# Reshaping a nanobody against proteinase inhibitor I13

A tyrosine on a β-strand is the lone aromatic residue of this binding site, which also takes in a helix and several charged loop residues. The site belongs to proteinase inhibitor I13, a potato inhibitor I protein from Corchorus. All structures and binding effects described here are computed, and however plausible, none has been measured.

Target sequence: MSSYQDGGKSSCQETVVEKEETVKENRDFDDGKKRSWPELKGENVEIAKATILKERPDVYVVVLPEGAPWTMDYRSNRVRLAVNEKDQVVNVPVIG

Starting nanobody: EVQLVESGGGLVQAGGSLRLSCVASGINISDRQMAWYRQPPGNERDWVATILDPITLLADSVKGRFTVSRDNAKNTLYLQMNSLEPEDTATYYCWDPIYEIWGQGTLVTVSS

Co-folded model of the target and the binder:
């Protein structure tokens, strides 16, 4: 499972080097915090919201209708869900 | 200017109850994701609760004892805290993740 993103070592990531300047995008040591929820594609939107927020209470979730335009900006704490008329998530939810 | 102002903290005996309020101005909190966090003395902030209608989520340590809700007419978020324990002693903060704004915090002290 992509559980390895971690790499896991580096600095243990980290902690150290330019850690401060990258703190903004991820807390630290590349702590391996989840940034993508491929398993939620196809899932009911309310279940997807709850799953994301329980695992990462520091993010916020935006729900958009399938086909709606998205802004091209990046937010390090946002997860967007595109949802069809059956209330199913049609994208892979990711931070951005 | 967006502001969040918490109130309702105080000293309470273990087993007691307290309701915290967070009044928002400059934004309408209806349908908006909002959260409560707390910071115990000398420790980092910990997530307590999130509301994003229709769901509410609570940290495992407070589930069954705390409830998060809002009153849209008063633009106010609430945290009802029951069966308080000394470990609940902390400054409690209201958080708006979209504007990344915290309130000033309200101190809750639970004595045994």
């Amino acid at each position: 499972m992509s559980s390895y993103q971690d790499g896991g070592k580096s600095s243990c990531q980290e902690t150290v080097v330019e850690k401060e300047e990258t703190v903004k995008e991820n807390r630290d040591f590349d702590d391996g915090k989840k940034r993508s929820w491929p398993e939620l594609k196809g899932e009911n939107v309310e279940i997807a919201k709850a799953t994301i927020l329980k695992e990462r209470p520091d993010v916020y979730v935006v729900v958009l209708p399938e086909g709606a335009p998205w802004t091209m900006d990046y937010r390090s704490n946002r997860v967007r869900l595109a949802v069809n008329e059956k209330d199913q998530v049609v994208n892979v939810p990711v931070i951005g | 200017e967006v502001q969040l102002v918490e109130s309702g903290g105080g000293l309470v005996q273990a087993g007691g109850s307290l309701r915290l309020s967070c009044v928002a101005s400059g934004i309408n909190i209806s349908d908006r994701q909002m959260a409560w966090y707390r910071q115990p003395p000398g420790n980092e902030r910990d997530w307590v609760a999130t509301i994003l209608d229709p769901i509410t989520l609570l940290a495992d340590s407070v589930k069954g004892r705390f409830t998060v809700s809002r009153d849209n007419a008063k633009n106010t978020l609430y945290l009802q805290m029951n069966s308080l324990e000394p470990e609940d002693t902390a400054t409690y903060y209201c958080w708006d993740p979209i504007y990344e704004i915290w309130g000033q915090g309200t101190l809750v002290t639970v004595s045994s």

Numbering runs sequentially along each chain and follows no antibody scheme. At the start, the binder's CDR2 loop lies along the target helix at E46, K49, A50, L53 and K54. Q33 of CDR1 meets the strand carrying the tyrosine, target Y60, while CDR3 touches that ring and target R75 and N77. Each trial alters the best design so far, called the parent.

## Trial 1: I55->V

Binder I55, in CDR2, rests against target K49 and A50. The variant's predicted binding is weaker than the parent's. Valine keeps only the A50 contact, and binder L58 loses its backbone hydrogen bond to target K54. In this version of the loop, the shorter side chain may seat CDR2 less well.

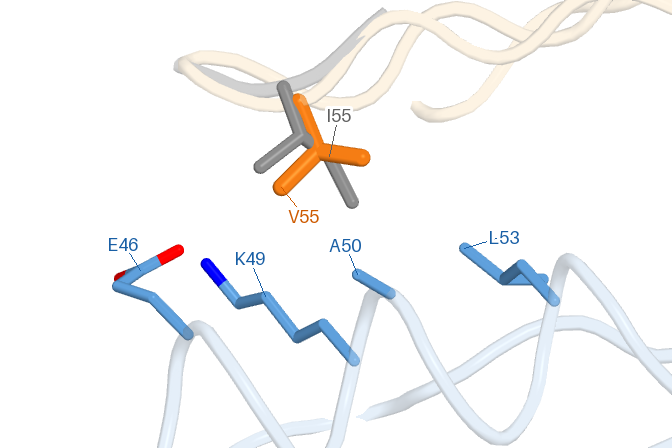
I55->V near target K49 and A50, with the old side chain gray, the new one orange and target residues blue. Here and below, any dashes link polar atoms that lie close in one sampled model; only those that persist from model to model count as bonds in the text.

## Trial 2: I98->Q

Binder I98, in CDR3, touches target Y60 and hydrogen-bonds through its backbone to target R75. In the model, the variant seems to bind less strongly than the parent. Glutamine keeps both contacts, so local chemistry explains little. Farther away, the hydrogen bond and salt bridge to target K54 disappear.

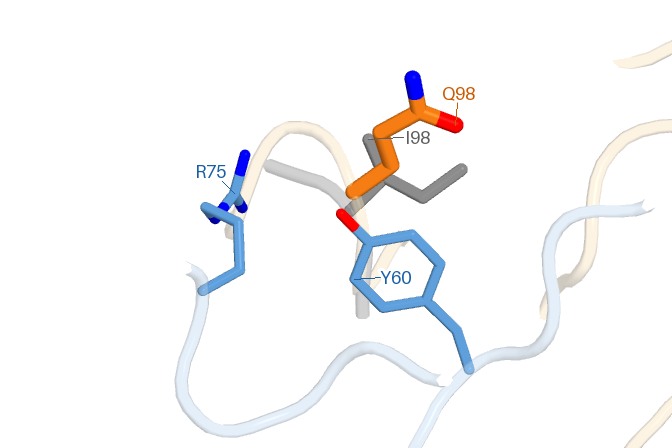
I98->Q beside target Y60 and R75.

## Trial 3: P54->S, L57->V, L58->Y, I98->Q

Binder P54 touches target E46, L57 covers target A50 and L53, and L58's backbone bonds to target K54. Binder I98 meets target Y60 and R75. The prediction is that binding goes up, and this variant becomes the parent.

V57 now lies against target L53 and K54, S54 only grazes target E46, and Y58 and Q98 preserve the old contacts. Binder T50 and L52 reach target L53, and binder D53 gains a salt bridge to target K49. Since I98->Q alone is unfavorable, a resettled CDR2 is the likelier cause.

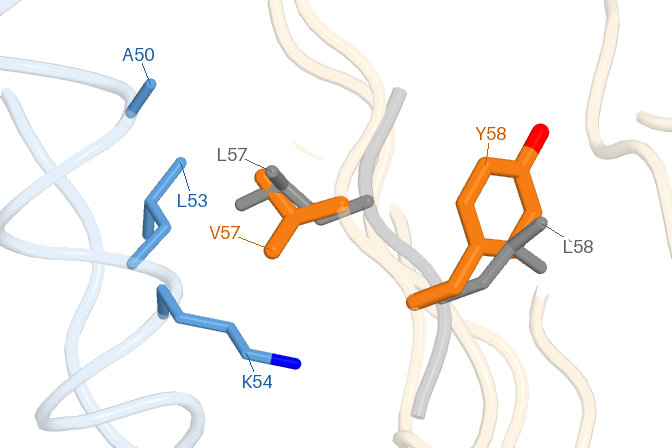
L57->V and L58->Y beside target A50, L53 and K54.

## Trial 4: I55->Y

Binder I55 now nestles among target E46, K49 and A50. Computed binding is far weaker than the parent's. The variant cannot be placed reliably, perhaps because an aromatic ring is too bulky so close to the helix.

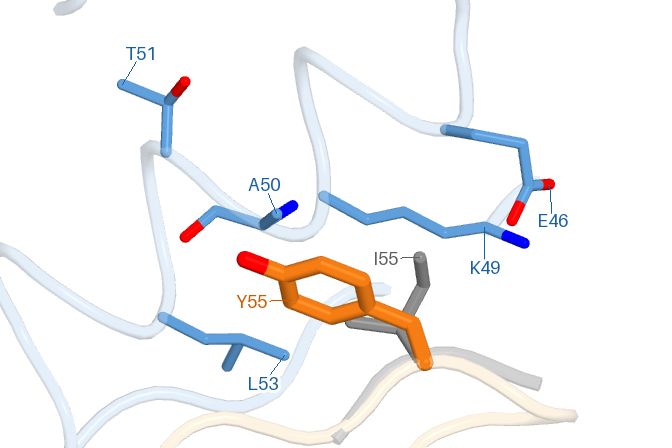
I55->Y laid onto the parent's pose, near target E46, K49 and A50.

## Trial 5: E100->R

Binder E100, in CDR3, forms a salt bridge with target R75. The variant is predicted to bind more strongly than the parent, and replaces it. Arginine pairs with target E25 and hydrogen-bonds to target N77. These gains apparently outweigh both the lost bridge and the positive charge now close to R75.

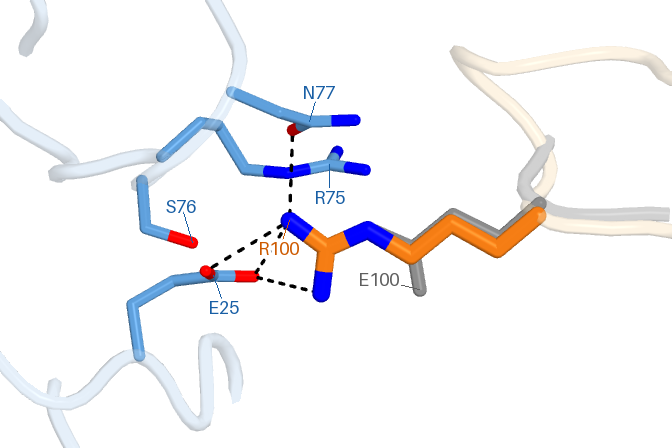
E100->R among target E25, R75, S76 and N77.

## Trial 6: L52->P, D53->T, I55->F, R100->T

Binder L52, D53 and I55 all contact target K49, while R100 pairs with target E25. Here the prediction is a steep fall in binding. No dependable pose emerges. Removing the charged partners of K49 and E25 could be responsible, as could proline or phenylalanine distorting CDR2.

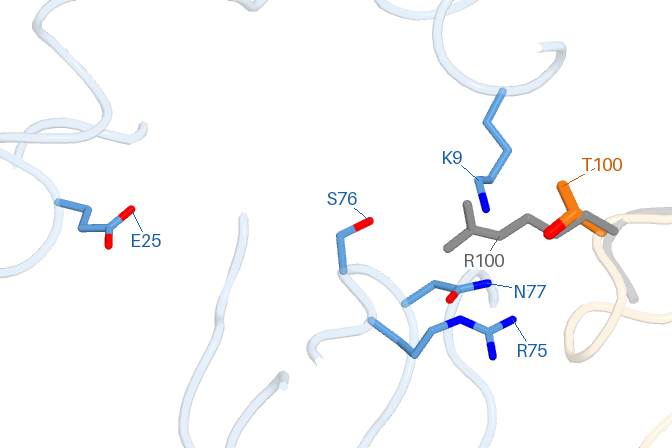
R100->T near target E25, R75, S76 and N77.

## Trial 7: Q33->A, D53->M, V57->D, Q98->R

Binder Q33 bonds to the backbone of target V59 and V61, and D53 pairs with target K49. Binder V57 touches target L53 and K54, and Q98 meets target Y60 and R75. Modelled binding is much weaker than the parent's, with no trustworthy placement. Lost polar bonds and a carboxylate beside the target's leucine are plausible causes that cannot be separated.

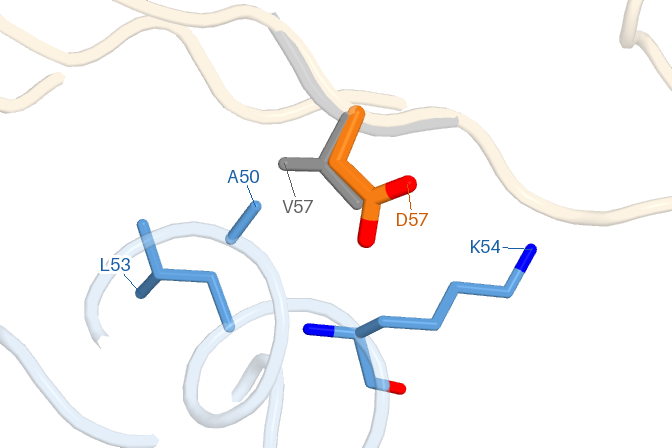
V57->D laid onto the parent's pose, near target A50, L53 and K54.

## Trial 8: L52->M, D53->Q, P97->Y, Q98->Y

Binder L52 and D53 hold target K49, while P97 and Q98 lean on target Y60. The variant is expected to bind far less strongly than the parent. Its position is uncertain, but the tyrosines may crowd Y60, and neutral glutamine cannot replace the salt bridge to K49.

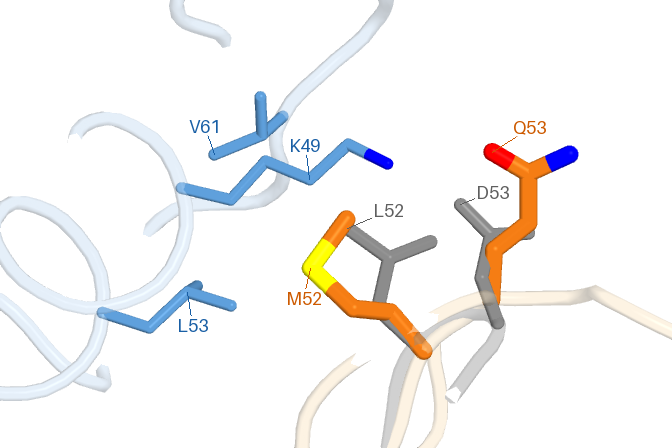
L52->M and D53->Q laid onto the parent's pose, near target K49, L53 and V61.

## Trial 9: I29->L, I55->V, T56->K, Y99->L

Of these binder residues, only I55 consistently touches the target, at E46, K49 and A50. Predicted binding rises, and all four substitutions are carried forward.

V55 keeps those contacts, binder S54 gains a hydrogen bond to target E46, and binder V57 shifts from target K54 to A50. No single substitution can take the credit. Valine is unfavorable in trial 1, so either its effect depends on its neighbors or the other changes compensate.

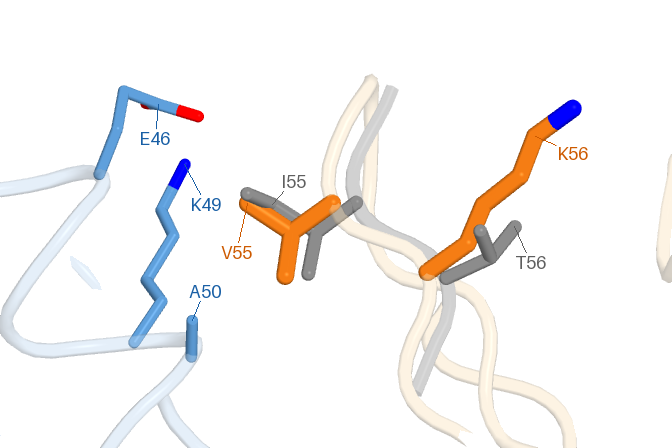
I55->V and T56->K with target E46, K49 and A50.

## Trial 10: L52->A, S54->K, P97->V, Q98->K

Binder L52 spans target K49, L53 and V61, S54 bonds to target E46, and P97 and Q98 touch target Y60. This variant's computed binding is far weaker than the parent's.

A52 and K54 on the binder merely brush the helix, and the salt bridge to target K49 is lost. CDR3 keeps Y60 but drops its backbone bond to target R75. Both loops probably contribute to the decline.

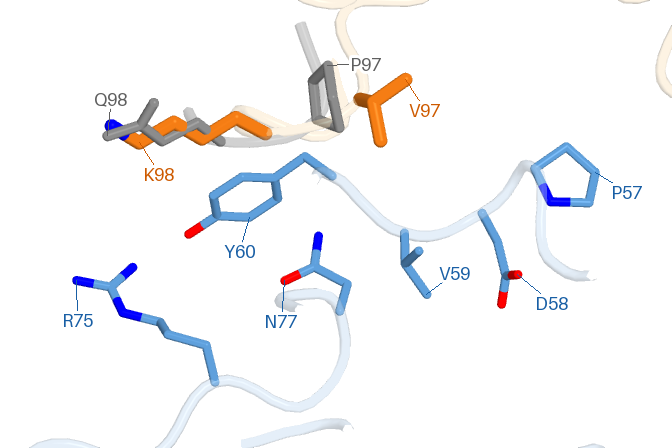
P97->V and Q98->K near target V59, Y60, R75 and N77.

## Trial 11: V55->G

Binder V55 sits against target E46, K49 and A50. In the model, the variant seems to bind much less strongly than the parent. Glycine makes no lasting contact, and binder T50 and L52 each lose some packing. The position appears to need a side chain to fill the space over A50, and glycine may also loosen the loop.

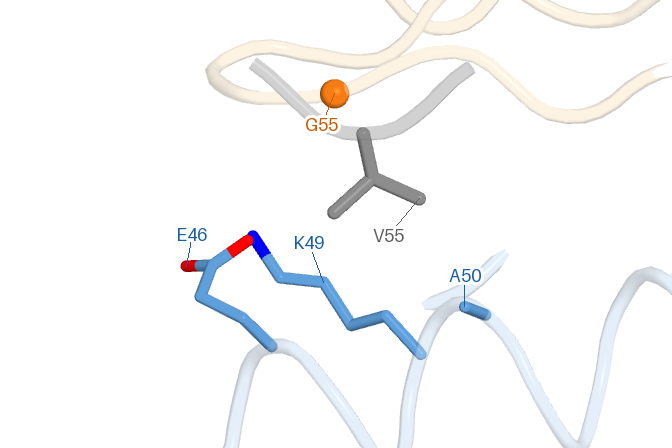
V55->G beside target E46, K49 and A50.

## Trial 12: Q33->N

Binder Q33 touches target L53 and Y60 and hydrogen-bonds to the backbone of target V59 and V61. Predicted binding is essentially flat, and the parent stays. The shorter amide retains the Y60 contact and the V61 bond, suggesting that these are enough.

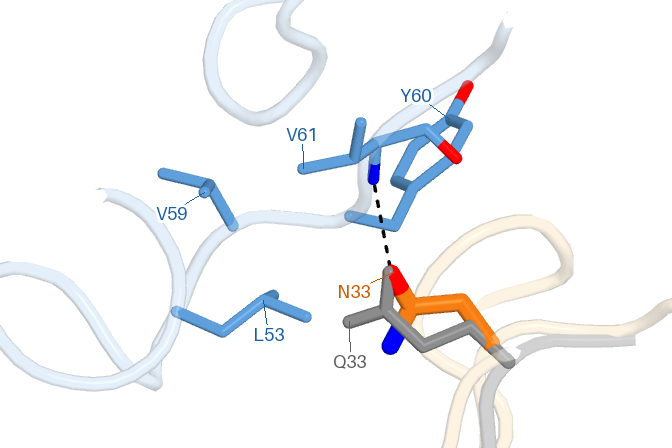
Q33->N beside target L53, V59, Y60 and V61.

## Trial 13: T50->Y, Y58->E, Q98->I, R100->H

Binder T50 touches target L53, and the backbones of Y58 and Q98 bond to target K54 and R75, respectively. Binder R100 engages target E25, S76 and N77. Modelled binding is far weaker than the parent's, and the pose is unresolved. Tyrosine may crowd the helix, while histidine, shorter and mostly neutral, probably cannot stand in for arginine.

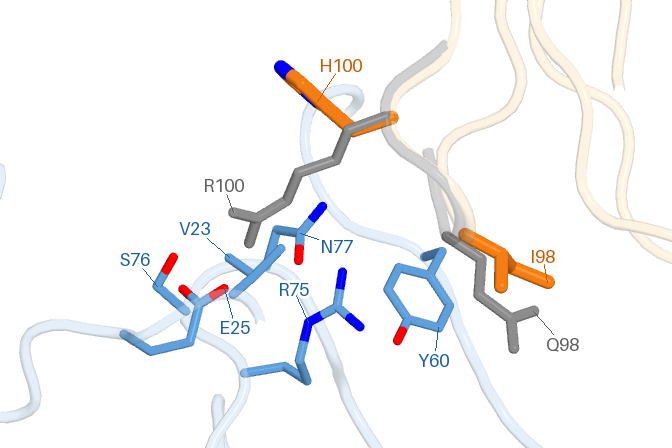
R100->H and Q98->I laid onto the parent's pose, near target E25, Y60, R75 and N77.

## Trial 14: L52->E, V55->I, Q98->R, R100->K

Binder L52 and V55 lie against the helix around target K49, Q98 bonds to target R75, and R100 pairs with target E25. The variant is predicted to bind far less strongly than the parent.

E52 forms a salt bridge with K49, but binder D53 loses its own, and leucine's contacts with target L53 and V61 vanish. R98 loses the R75 bond, and K100 misses E25. One new charge pair seems a poor exchange.

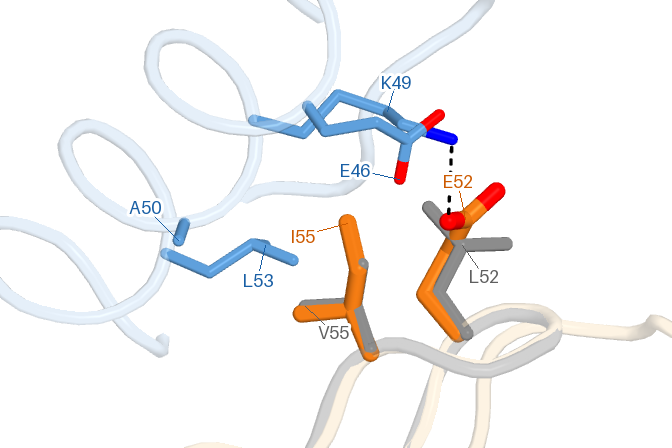
V55->I and L52->E near target E46, K49, A50 and L53, with the parent laid onto the new pose.

## Trial 15: P97->L

Binder P97 rests on target Y60, and its backbone bonds to target N77. The prediction here is that binding goes down. Leucine adds contacts with target D58 and V59, yet CDR3 loses its hydrogen bonds to target R75 and N77. Proline's rigid ring probably helps align the loop, which may matter more than extra packing.

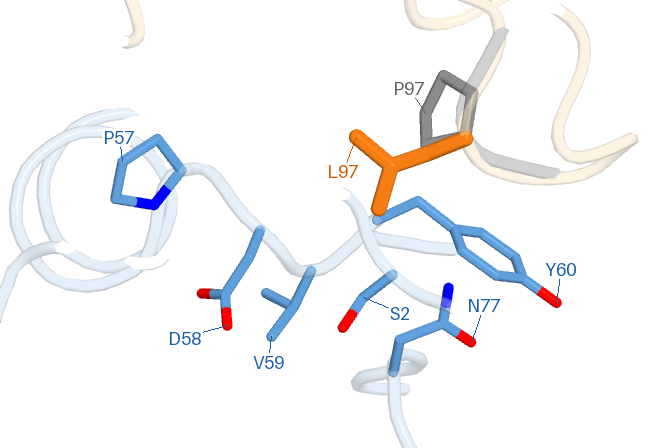
P97->L near target D58, V59, Y60 and N77, with the parent laid onto the new pose.

## Trial 16: Q33->Y

Binder Q33 reaches the target strand's backbone beside target L53 and Y60. Computed binding is much weaker than the parent's, and no reliable arrangement is found. Since asparagine is tolerated, the likely problem is a large ring where a slim amide can hydrogen-bond.

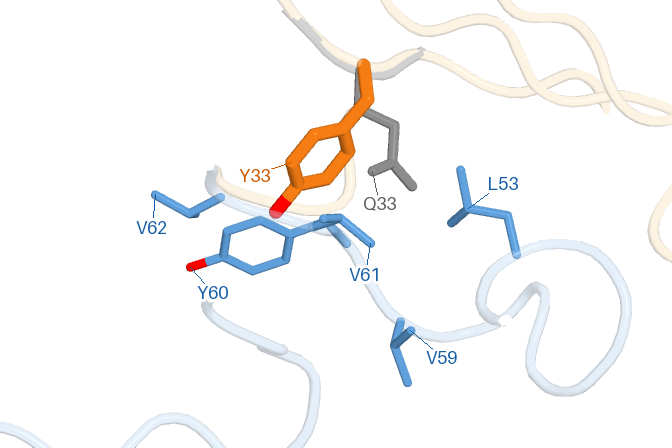
Q33->Y laid onto the parent's pose, near target L53, V59, Y60 and V61.

## Trial 17: L52->P, S54->T, V55->F, R100->K

Binder L52 covers target K49, L53 and V61, S54 and V55 both contact target E46, and R100 pairs with target E25. The variant is expected to bind far less strongly than the parent. P52 keeps only L53, neither T54 nor F55 holds E46, and K100 makes no salt bridge. As in trial 14, lysine's charge alone seems unable to reproduce arginine's contacts.

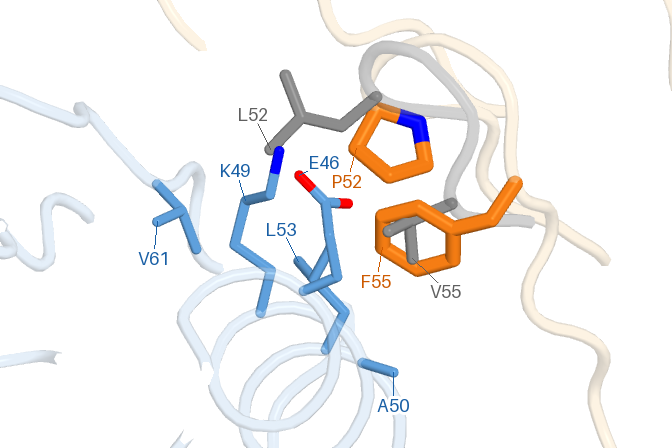
V55->F and L52->P near target E46, K49, A50, L53 and V61.

## Trial 18: L52->G

Binder L52 links target K49 and L53 on the helix with V61 on the strand. Predicted binding drops. Glycine has no stable contact and the pose shifts, with binder S54 gaining a hydrogen bond to K49 while binder T50 and V55 lose some packing. Leucine's nonpolar bulk probably steadies CDR2.

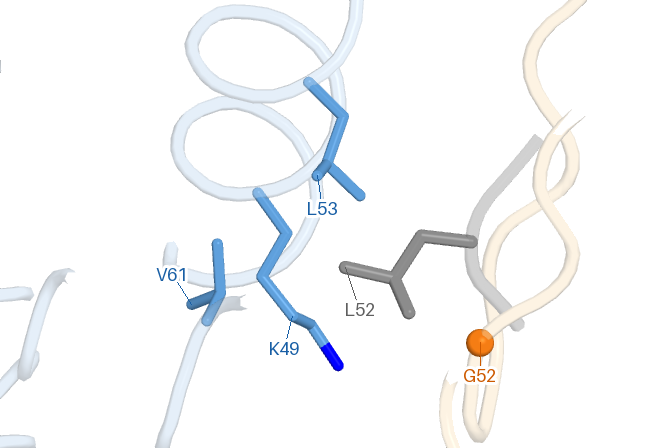
L52->G beside target K49, L53 and V61.

## Trial 19: L52->Q, V57->P, Y58->T, P97->I

Binder L52 and V57 both touch target L53, while the backbones of Y58 and P97 bond to target K54 and N77. Modelled binding is far weaker than the parent's. Q52 gains a hydrogen bond to target V61, and I97 spreads onto target D58 and V59. However, the binder's backbone bonds to target K54, R75 and N77 all disappear, which probably costs more.

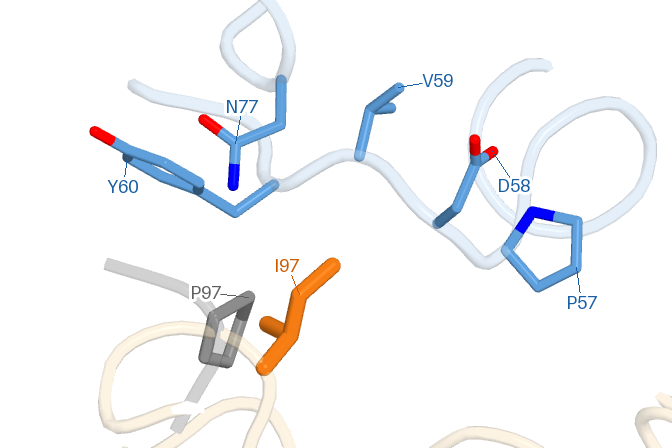
P97->I near target D58, V59, Y60 and N77.

## The resulting design

The best design is the variant from trial 9, predicted to bind far better than the start, with a confidently modelled interface. It carries I29->L, P54->S, I55->V, T56->K, L57->V, L58->Y, I98->Q, Y99->L and E100->R.

Final sequence: EVQLVESGGGLVQAGGSLRLSCVASGINLSDRQMAWYRQPPGNERDWVATILDSVKVYADSVKGRFTVSRDNAKNTLYLQMNSLEPEDTATYYCWDPQLRIWGQGTLVTVSS

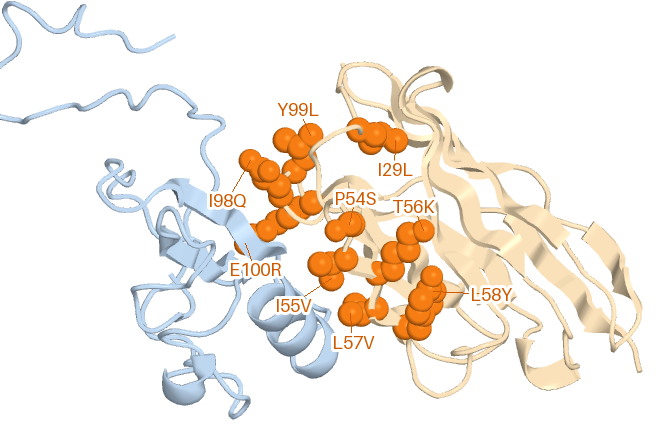
The whole final complex, with the target pale blue, the binder pale orange and side chains that differ from the start as orange spheres.

## What this target wants from a binder

Along the target helix, the predictions favor medium-sized aliphatic side chains: leucine at binder position 52 and, depending on the surrounding loop, valine or isoleucine at 55. Binder T50 and V57 add packing against target L53, while binder D53, S54 and D60 partner target K49, E46 and K54, respectively. These supporting residues are never tested singly.

At the strand around target Y60, the predictions favor an amide, glutamine or asparagine, at binder position 33 and proline at 97. At binder position 100 they favor arginine, which reaches target E25, S76 and N77 despite the nearby target R75.

They disfavor glycine at binder positions 52 and 55 and tyrosine at 33 and 55. Phenylalanine at 55 and lysine at 100 also look risky, though both appear only in combinations. Finally, they argue against gaining side-chain contacts at the expense of the backbone hydrogen bonds made by binder positions 58, 97 and 98.